# Reshaping a helical minibinder against a Pseudogulbenkiania lipoprotein

The starting design is an 86-residue minibinder that lays its third and fourth helices against a lipoprotein from Pseudogulbenkiania. All structures and binding effects described here come from computation rather than experiment.

Target sequence, possibly a single domain of the protein: MKTPPSFLVILTLISLVACGDSPPDASSQFQEQKVAELARQKAEQDKKREQKQAAYLQVVRDSLKDPDSAQFRDLQWSIDHEQYGDSLCGWVNAKNSLGWYVGFHPFAVTAKPLKGSPEGRLILPTEADDSQTQRINLVMLEQAGCGLSLNV

Starting binder: SPPLTPAEKEANFRRAARIFIGLAKEKGEPEFQAKGEALYRSNDPGKAKKLMYLAVDLFDKLQDTGRNTPAEAAKILEVMQLLTAR

Backbone model:
């Protein structure tokens, strides 16, 4: 029967520190806690970013004839626009009412609405628009900070 | 080609503002008309950018209310092109 005085060592710290592994120093434990805290903060920020992007993409889906068919490409953020706030830029392809994919079209979703419409957060040229309206919408995408998504 | 001079940019702004103001008046948009007139008279160094935002907002309103015809779209596009000329 081994009688290591482990509990007695706890009461008399000097004599039992030498019997086992040295306790981790407080500096090492503090650094590990700091790393873990930063990792939790990053994970929370990543989750908030993903939730924000999902909400912005829902604005696009809500405008479509077939929201569940939506395919998205080349998503980019335009941050801190003086007029529109943060904008999500990208390309969307979805089915029309006849069940056909209409091809990828550029879009922007702004944080602040455009005046004139309660849903005025979306800039999305459609195939139903005339050529001048499509050109105007492309200028509007550039003004929202989404010009880079047009260079594909 | 050489970039536009300050005088040429000012002339483009004044023309763009006149087109915008005329369109706002024609379409019965007195708030847009008044804002365009205030920019036309101002010495604000940001006036061209502010007129661009007004052009975007007026176009959005005309489109939302079904008042956007090819003639109105052409005027908005001319305003935008004058304000973005380099």
């Amino acid at each position: 029967m081994k009688t290591p005085p482990s509990f007695l060592v706890i009461l008399t710290l000097i004599s039992l520190v030498a019997c086992g592994d040295s306790p981790p120093d407080a500096s090492s434990q503090f650094q590990e806690q700091k790393v873990a805290e930063l990792a939790r903060q990053k994970a929370e920020q990543d989750k908030k970013r993903e939730q924000k992007q999902a909400a912005y993409l829902q604005v696009v889906r809500d405008s479509l004839k077939d929201p569940d068919s939506a395919q998205f490409r080349d998503l980019q953020w335009s941050i801190d626009h003086e007029q529109y706030g943060d904008s999500l830029c990208g390309w969307v392809n979805a089915k029309n009412s006849l069940g056909w994919y209409v091809g990828f079209h550029p879009f922007a979703v702004t944080a602040k609405p455009l005046k004139g419409s309660p849903e005025g957060r979306l800039i999305l040229p459609t195939e139903a628009d005339d050529s001048q309206t499509q050109r105007i919408n492309l200028v509007m995408l550039e003004q929202a900070g989404c010009g880079l998504s047009l260079n594909v | 080609s050489p970039p536009l001079t300050p005088a040429e940019k000012e002339a483009n702004f004044r023309r763009a503002a006149r087109i915008f103001i005329g369109l706002a008046k024609e379409k019965g948009e007195p708030e847009f008309q008044a804002k365009g007139e205030a920019l036309y008279r101002s010495n604000d160094p940001g006036k061209a950018k502010k007129l661009m935002y007004l052009a975007v907002d007026l176009f959005d309103k005309l489109q939302d209310t079904g008042r956007n015809t090819p003639a109105e779209a052409a005027k908005i596009l001319e305003v935008m092109q004058l304000l973005t000329a380099r």

Binder residues M52, V56, F59, I76, L77 and M80 cover a target helix around I136, V139 and M140. At one end of helix 3, binder K49 forms a salt bridge and Y53 a hydrogen bond with target E82. Further along, binder D57, D60, K61 and D64 follow the target loop from L114 to S117.

Each step mutates the parent, meaning the best binder so far.

## Step 1: A73L and L77A

With A73L and L77A, the modelled interaction gets much weaker, and the binder has no reliable placement. In the parent, A73 grazes the target helix and L77 rests on target R135 and I136. Crowding at one position or a cavity at the other could be responsible.

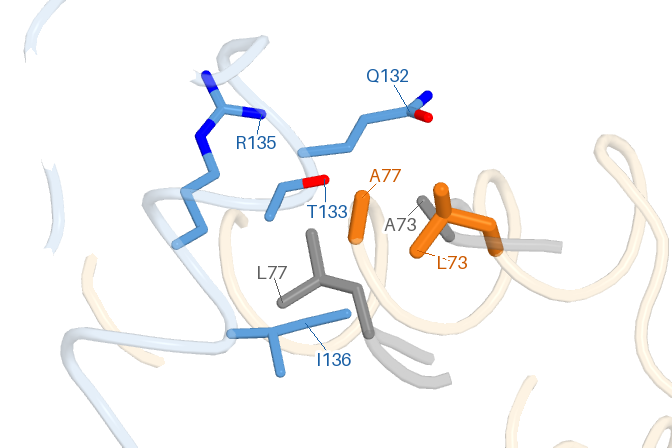
L77A and A73L beside target Q132, T133, R135 and I136, with old side chains gray, new ones orange and target residues blue. These views use one predicted model apiece and draw its polar contacts as dashes; the description keeps to bonds found in a majority of the models.

## Step 2: K49Y and D60H

K49Y and D60H weaken the modelled interaction. The tyrosine touches target Q83 but gives up the E82 salt bridge, while the histidine keeps none of the aspartate's contacts with target L114 and S117. The binder shifts, also losing hydrogen bonds from its Y53 and D57.

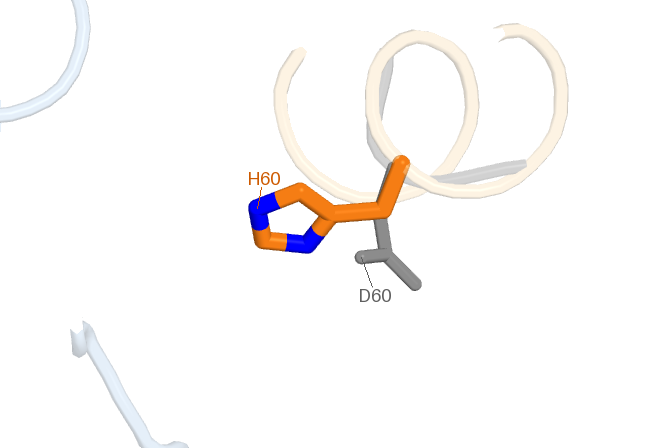
D60H, with the old binder overlaid on the new pose and no target residue near enough to draw.

## Step 3: M52Y, Y53N and F59L

Combining M52Y, Y53N and F59L leaves a far weaker modelled interaction and no dependable pose. The original side chains meet target V139 and Q143, the E82 loop, and T133, I136 and M140, respectively. With all three altered, none can be singled out.

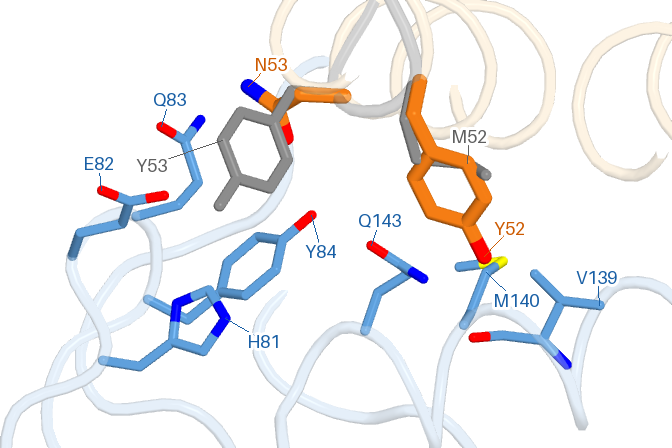
Y53N and M52Y overlaid on the parent's pose, near target H81 to Y84, V139 and Q143.

## Step 4: F59W, K61A and L77M

The modelled interaction weakens sharply with F59W, K61A and L77M, and no convincing complex emerges. Binder F59 and L77 normally share target I136, while K61 lies against target G116. Tryptophan may be too large here, though its effect is not isolated.

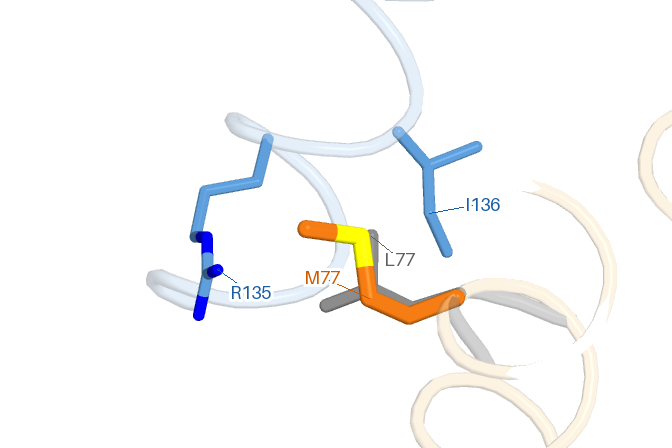
L77M superposed on the parent's pose, beside target R135 and I136.

## Step 5: D60W and D64Q

D60W with D64Q makes the modelled interaction stronger. Where the aspartate meets target L114 and the S117 backbone, the tryptophan spreads across L114, G120, L122, I123 and M140. Binder Q64 only brushes target S117 and E119, and binder K61 leaves target G116.

The likely gain is a broad indole ring covering hydrophobic surface between the target's loop and helix, something a short carboxylate cannot do. Both mutations enter the new parent.

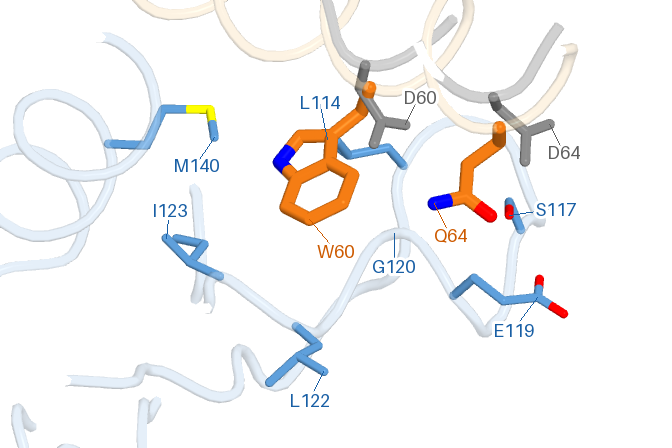
D60W and D64Q among target L114, S117, E119, G120, L122, I123 and M140.

## Step 6: E31A, Y53F and F59Y

After E31A, Y53F and F59Y, the modelled interaction is much weaker. Binder F53 keeps its ring contacts but lacks the hydroxyl that bonds to target E82. Binder Y59 retains target I136 and M140 while losing T133, and position 31 has no steady contact either way. These modest changes do not readily explain so large a drop.

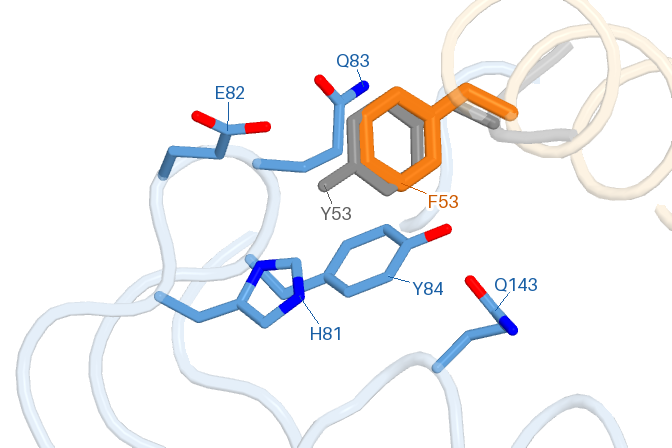
Y53F beside target H81, E82, Q83, Y84 and Q143.

## Step 7: K49F and D57A

K49F and D57A greatly weaken the modelled interaction, leaving the pose uncertain. Binder D57 only skims target L114 in this parent, so suspicion falls more on position 49, where phenylalanine cannot replace the salt bridge to target E82.

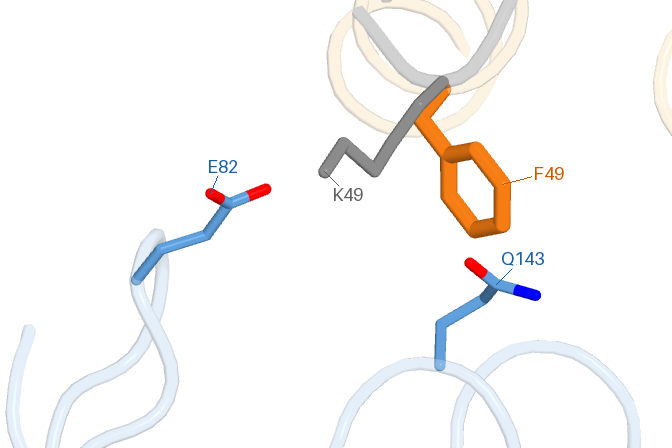
K49F placed on the parent's pose, near target E82 and Q143.

## Step 8: K49Y, D57F and W60R

A much weaker modelled interaction follows from K49Y, D57F and W60R, with no trustworthy pose. The charge pairing with target E82 is removed, and a charged side chain replaces the indole lying against target L114, I123 and M140. Either could be costly, as could the added bulk at binder position 57.

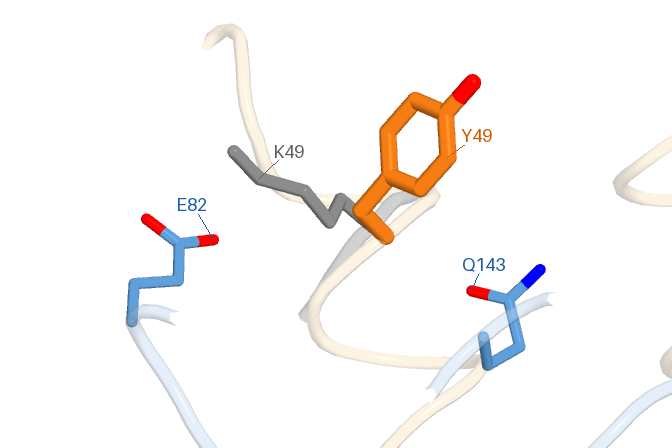
K49Y overlaid on the parent's pose, with target E82 and Q143.

## Step 9: Y53D, Q64E and L77A

Y53D, Q64E and L77A make the modelled interaction far weaker, and the binder's position is unresolved. Judging from the parent, the new carboxylates could be repelled by target E82 and E119. Alanine would also surrender much of the leucine's contact with target Q132, R135 and I136.

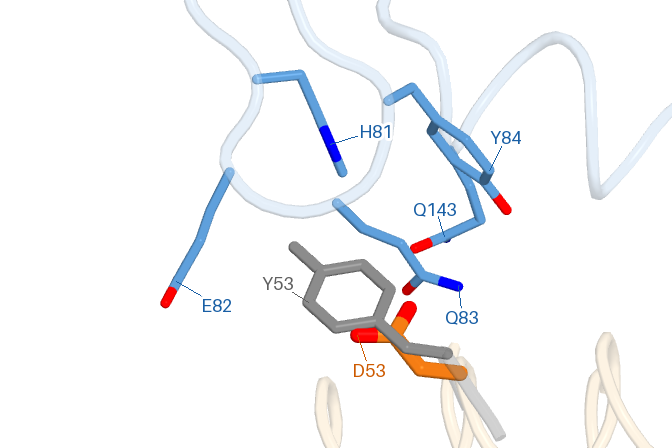
Y53D with target H81 to Y84 and Q143.

## Step 10: V56T and F59Y

The modelled interaction is essentially unchanged by V56T and F59Y. Threonine, close to valine in shape, still meets target M140. The tyrosine stays on target I136 and M140 and trades T133 for a hydrogen bond to N137, suggesting that F59Y alone does not account for step 6. The parent is retained.

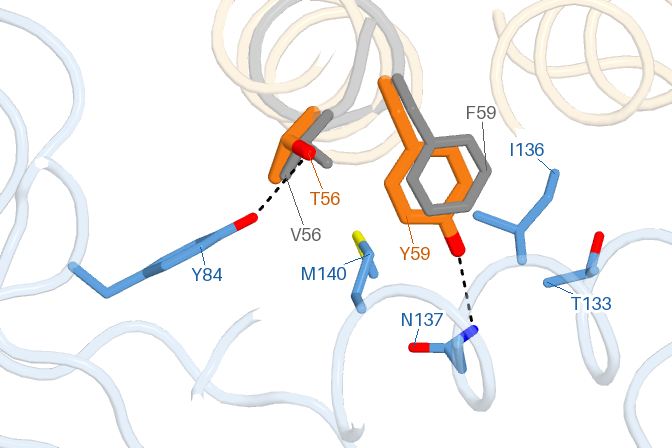
F59Y and V56T beside target Y84, T133, I136, N137 and M140.

## Step 11: F20M and Y53N

F20M and Y53N leave the modelled interaction about as strong as before. Binder position 20 makes no steady target contact. The asparagine loses the tyrosine's bond to target E82 but hydrogen-bonds to Q83 and Y84, which may compensate for the missing ring. Neither mutation is kept.

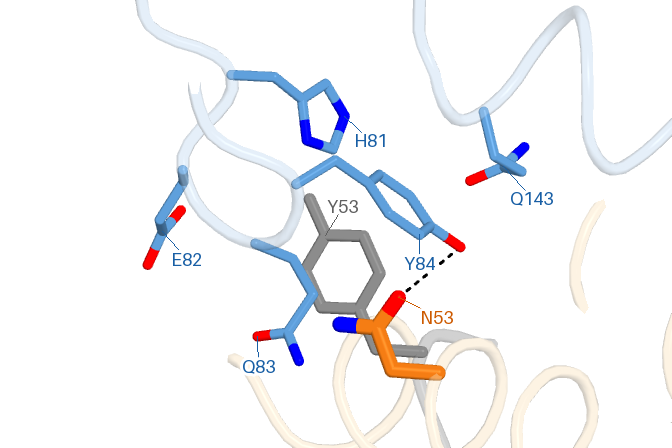
Y53N next to target H81 to Y84 and Q143.

## Step 12: F32N and M80Q

With F32N and M80Q, the modelled interaction becomes much weaker and no clear pose remains. Glutamine puts a polar amide where methionine covers target I136 and V139. Binder F32 has no steady target contact, so any harm from replacing it may come through the binder's own fold.

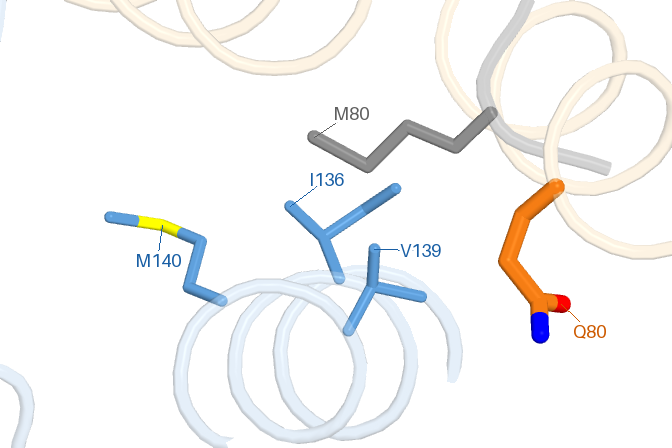
M80Q near target I136, V139 and M140.

## Step 13: K50Q, N68Y and T84V

K50Q, N68Y and T84V strengthen the modelled interaction. In the binder's loop, N68 scarcely reaches target T133, whereas the longer tyrosine hydrogen-bonds to it. Binder Q50 and V84 make no steady contacts.

Helix 3 also changes partners: D57 gains a salt bridge to target R121, and W60 exchanges target G120 and L122 for R121. The tyrosine is a plausible contributor, but the credit cannot be divided. All three mutations carry forward.

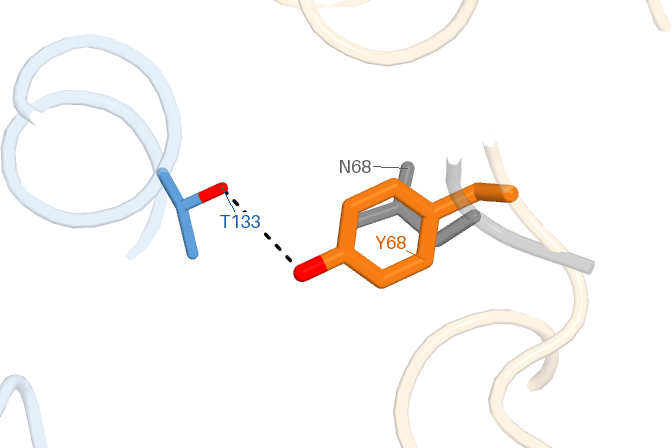
N68Y beside target T133.

## Step 14: R18E and Q64D

The modelled interaction gets stronger with R18E and Q64D. Binder position 64 regains its original aspartate, swapping a glancing contact with target L122 for the R121 salt bridge previously made by binder D57. Binder V56 and W60 both gain contact with target Y84, and W60 also with target I123.

Binder residue 18 has no steady contact before or after, so the new charge pair and packing are the likelier explanation. This variant becomes the parent.

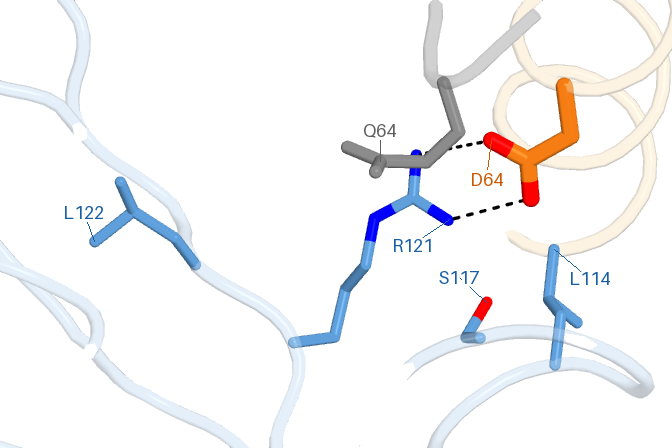
Q64D among target L114, S117, R121 and L122.

## Step 15: V56L, D64K and V84F

V56L, D64K and V84F weaken the modelled interaction drastically, and the binder cannot be placed reliably. Lysine would turn the attraction to target R121 into repulsion. Leucine might also crowd target Y84 and M140, and phenylalanine target V139 and Q143.

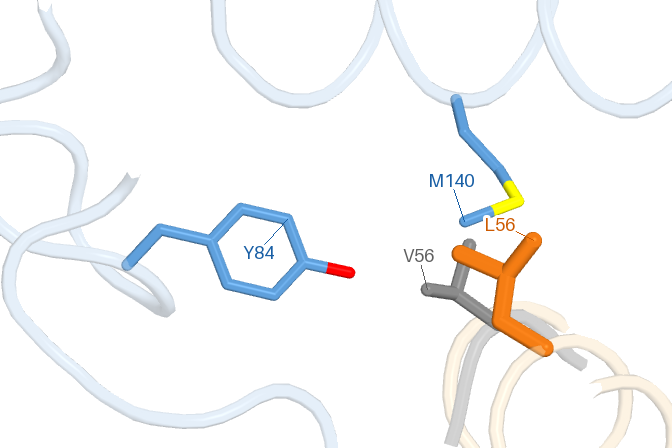
V56L with target Y84 and M140.

## Step 16: L77M and M80Q

Together, L77M and M80Q give a weaker modelled interaction. Binder M77 preserves the leucine's contacts with target Q132, R135 and I136, while Q80 keeps target I136 and V139 but loses M140. Binder K49, V56 and F59 also shed some packing. The amide probably suits this hydrophobic patch poorly, consistent with step 12.

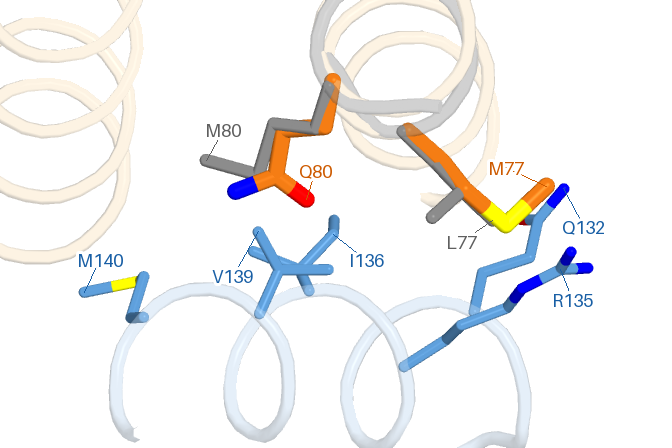
M80Q and L77M against target Q132, R135, I136, V139 and M140.

## Step 17: M52H, A74F and M80W

The modelled interaction is far weaker with M52H, A74F and M80W, and no pose is well defined. The parent's flexible methionines share target V139, and rigid rings may fit less easily around it. Phenylalanine also adds bulk where binder A74 just reaches target Q132.

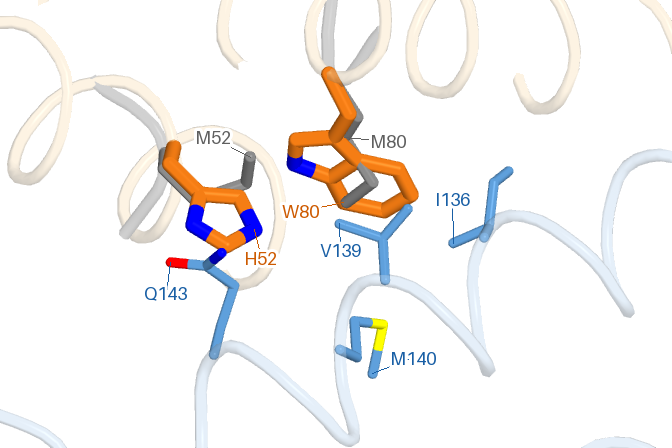
M80W and M52H superposed on the parent's pose, near target I136, V139, M140 and Q143.

## Step 18: Y53N, F59N and P70L

Y53N, F59N and P70L make little difference to the modelled interaction. Binder N53 touches only target Q83, and N59 hardly reaches target I136 and M140. Binder L70 meets target D130, where proline only grazed Q132. That may offset some loss, but the contacts leave it unclear why both rings can go. The parent stays.

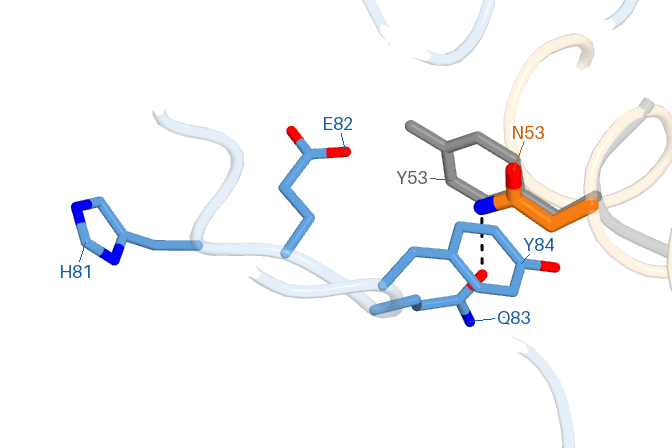
Y53N beside target H81, E82, Q83 and Y84.

## Step 19: Y53R and Q81I

With Y53R and Q81I, the modelled interaction holds roughly level. Arginine lies along target Q83 and Y84 and bonds to the backbones of Q83 and K112, perhaps making up for the tyrosine's lost bond to E82. Binder position 81 gains only a faint contact with target R135. Neither mutation is adopted.

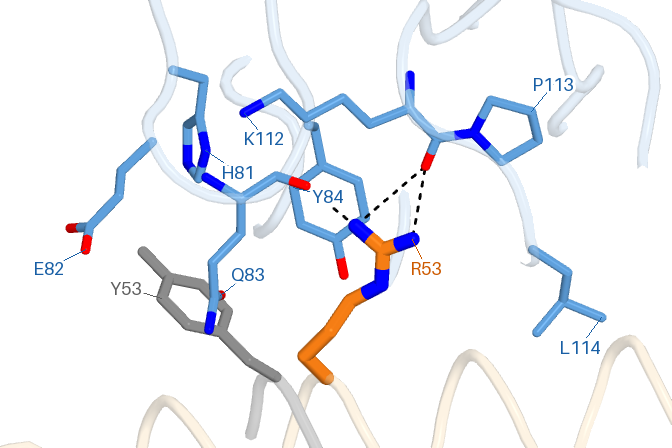
Y53R near target H81 to Y84 and K112 to L114.

## The resulting design: R18E, K50Q, D60W, N68Y and T84V

The best design is the one from step 14, whose modelled interaction is much stronger than the starting design's and whose interface is confidently predicted.

Final binder: SPPLTPAEKEANFRRAAEIFIGLAKEKGEPEFQAKGEALYRSNDPGKAKQLMYLAVDLFWKLQDTGRYTPAEAAKILEVMQLLVAR

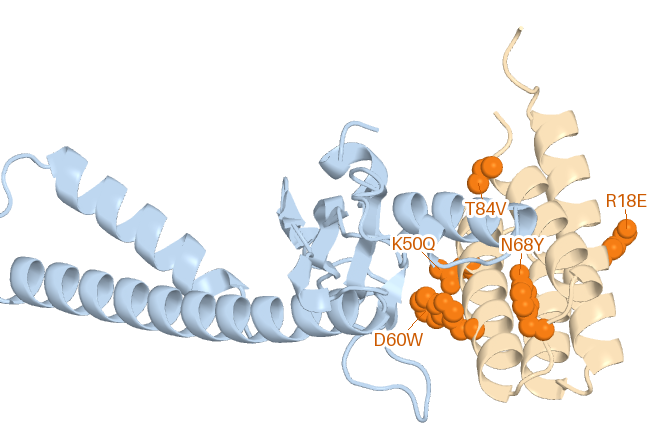
The final complex, with the target pale blue, the binder pale orange and side chains that differ from the start as orange spheres.

## What this target wants from a binder

The predictions favor hydrophobic cover over target I136, V139 and M140, supplied by binder M52, V56, F59, I76, L77 and M80. They also favor tryptophan at binder position 60, extending that cover to target Y84, L114 and I123. Around this core, the preferred design pairs binder K49 with target E82, binder D64 with target R121, and binder Y68 with target T133.

There is latitude at binder position 53, which accepts asparagine or arginine, at 56, which accepts threonine, and at 59, which accepts tyrosine or asparagine, at least in some combinations.

Because mutations always come in groups, individual liabilities remain inferences. Still, the predictions argue against aromatic replacements for binder K49, positive charge at 60 or 64, alanine at 77, glutamine at 80, and rigid rings in place of M52 or M80.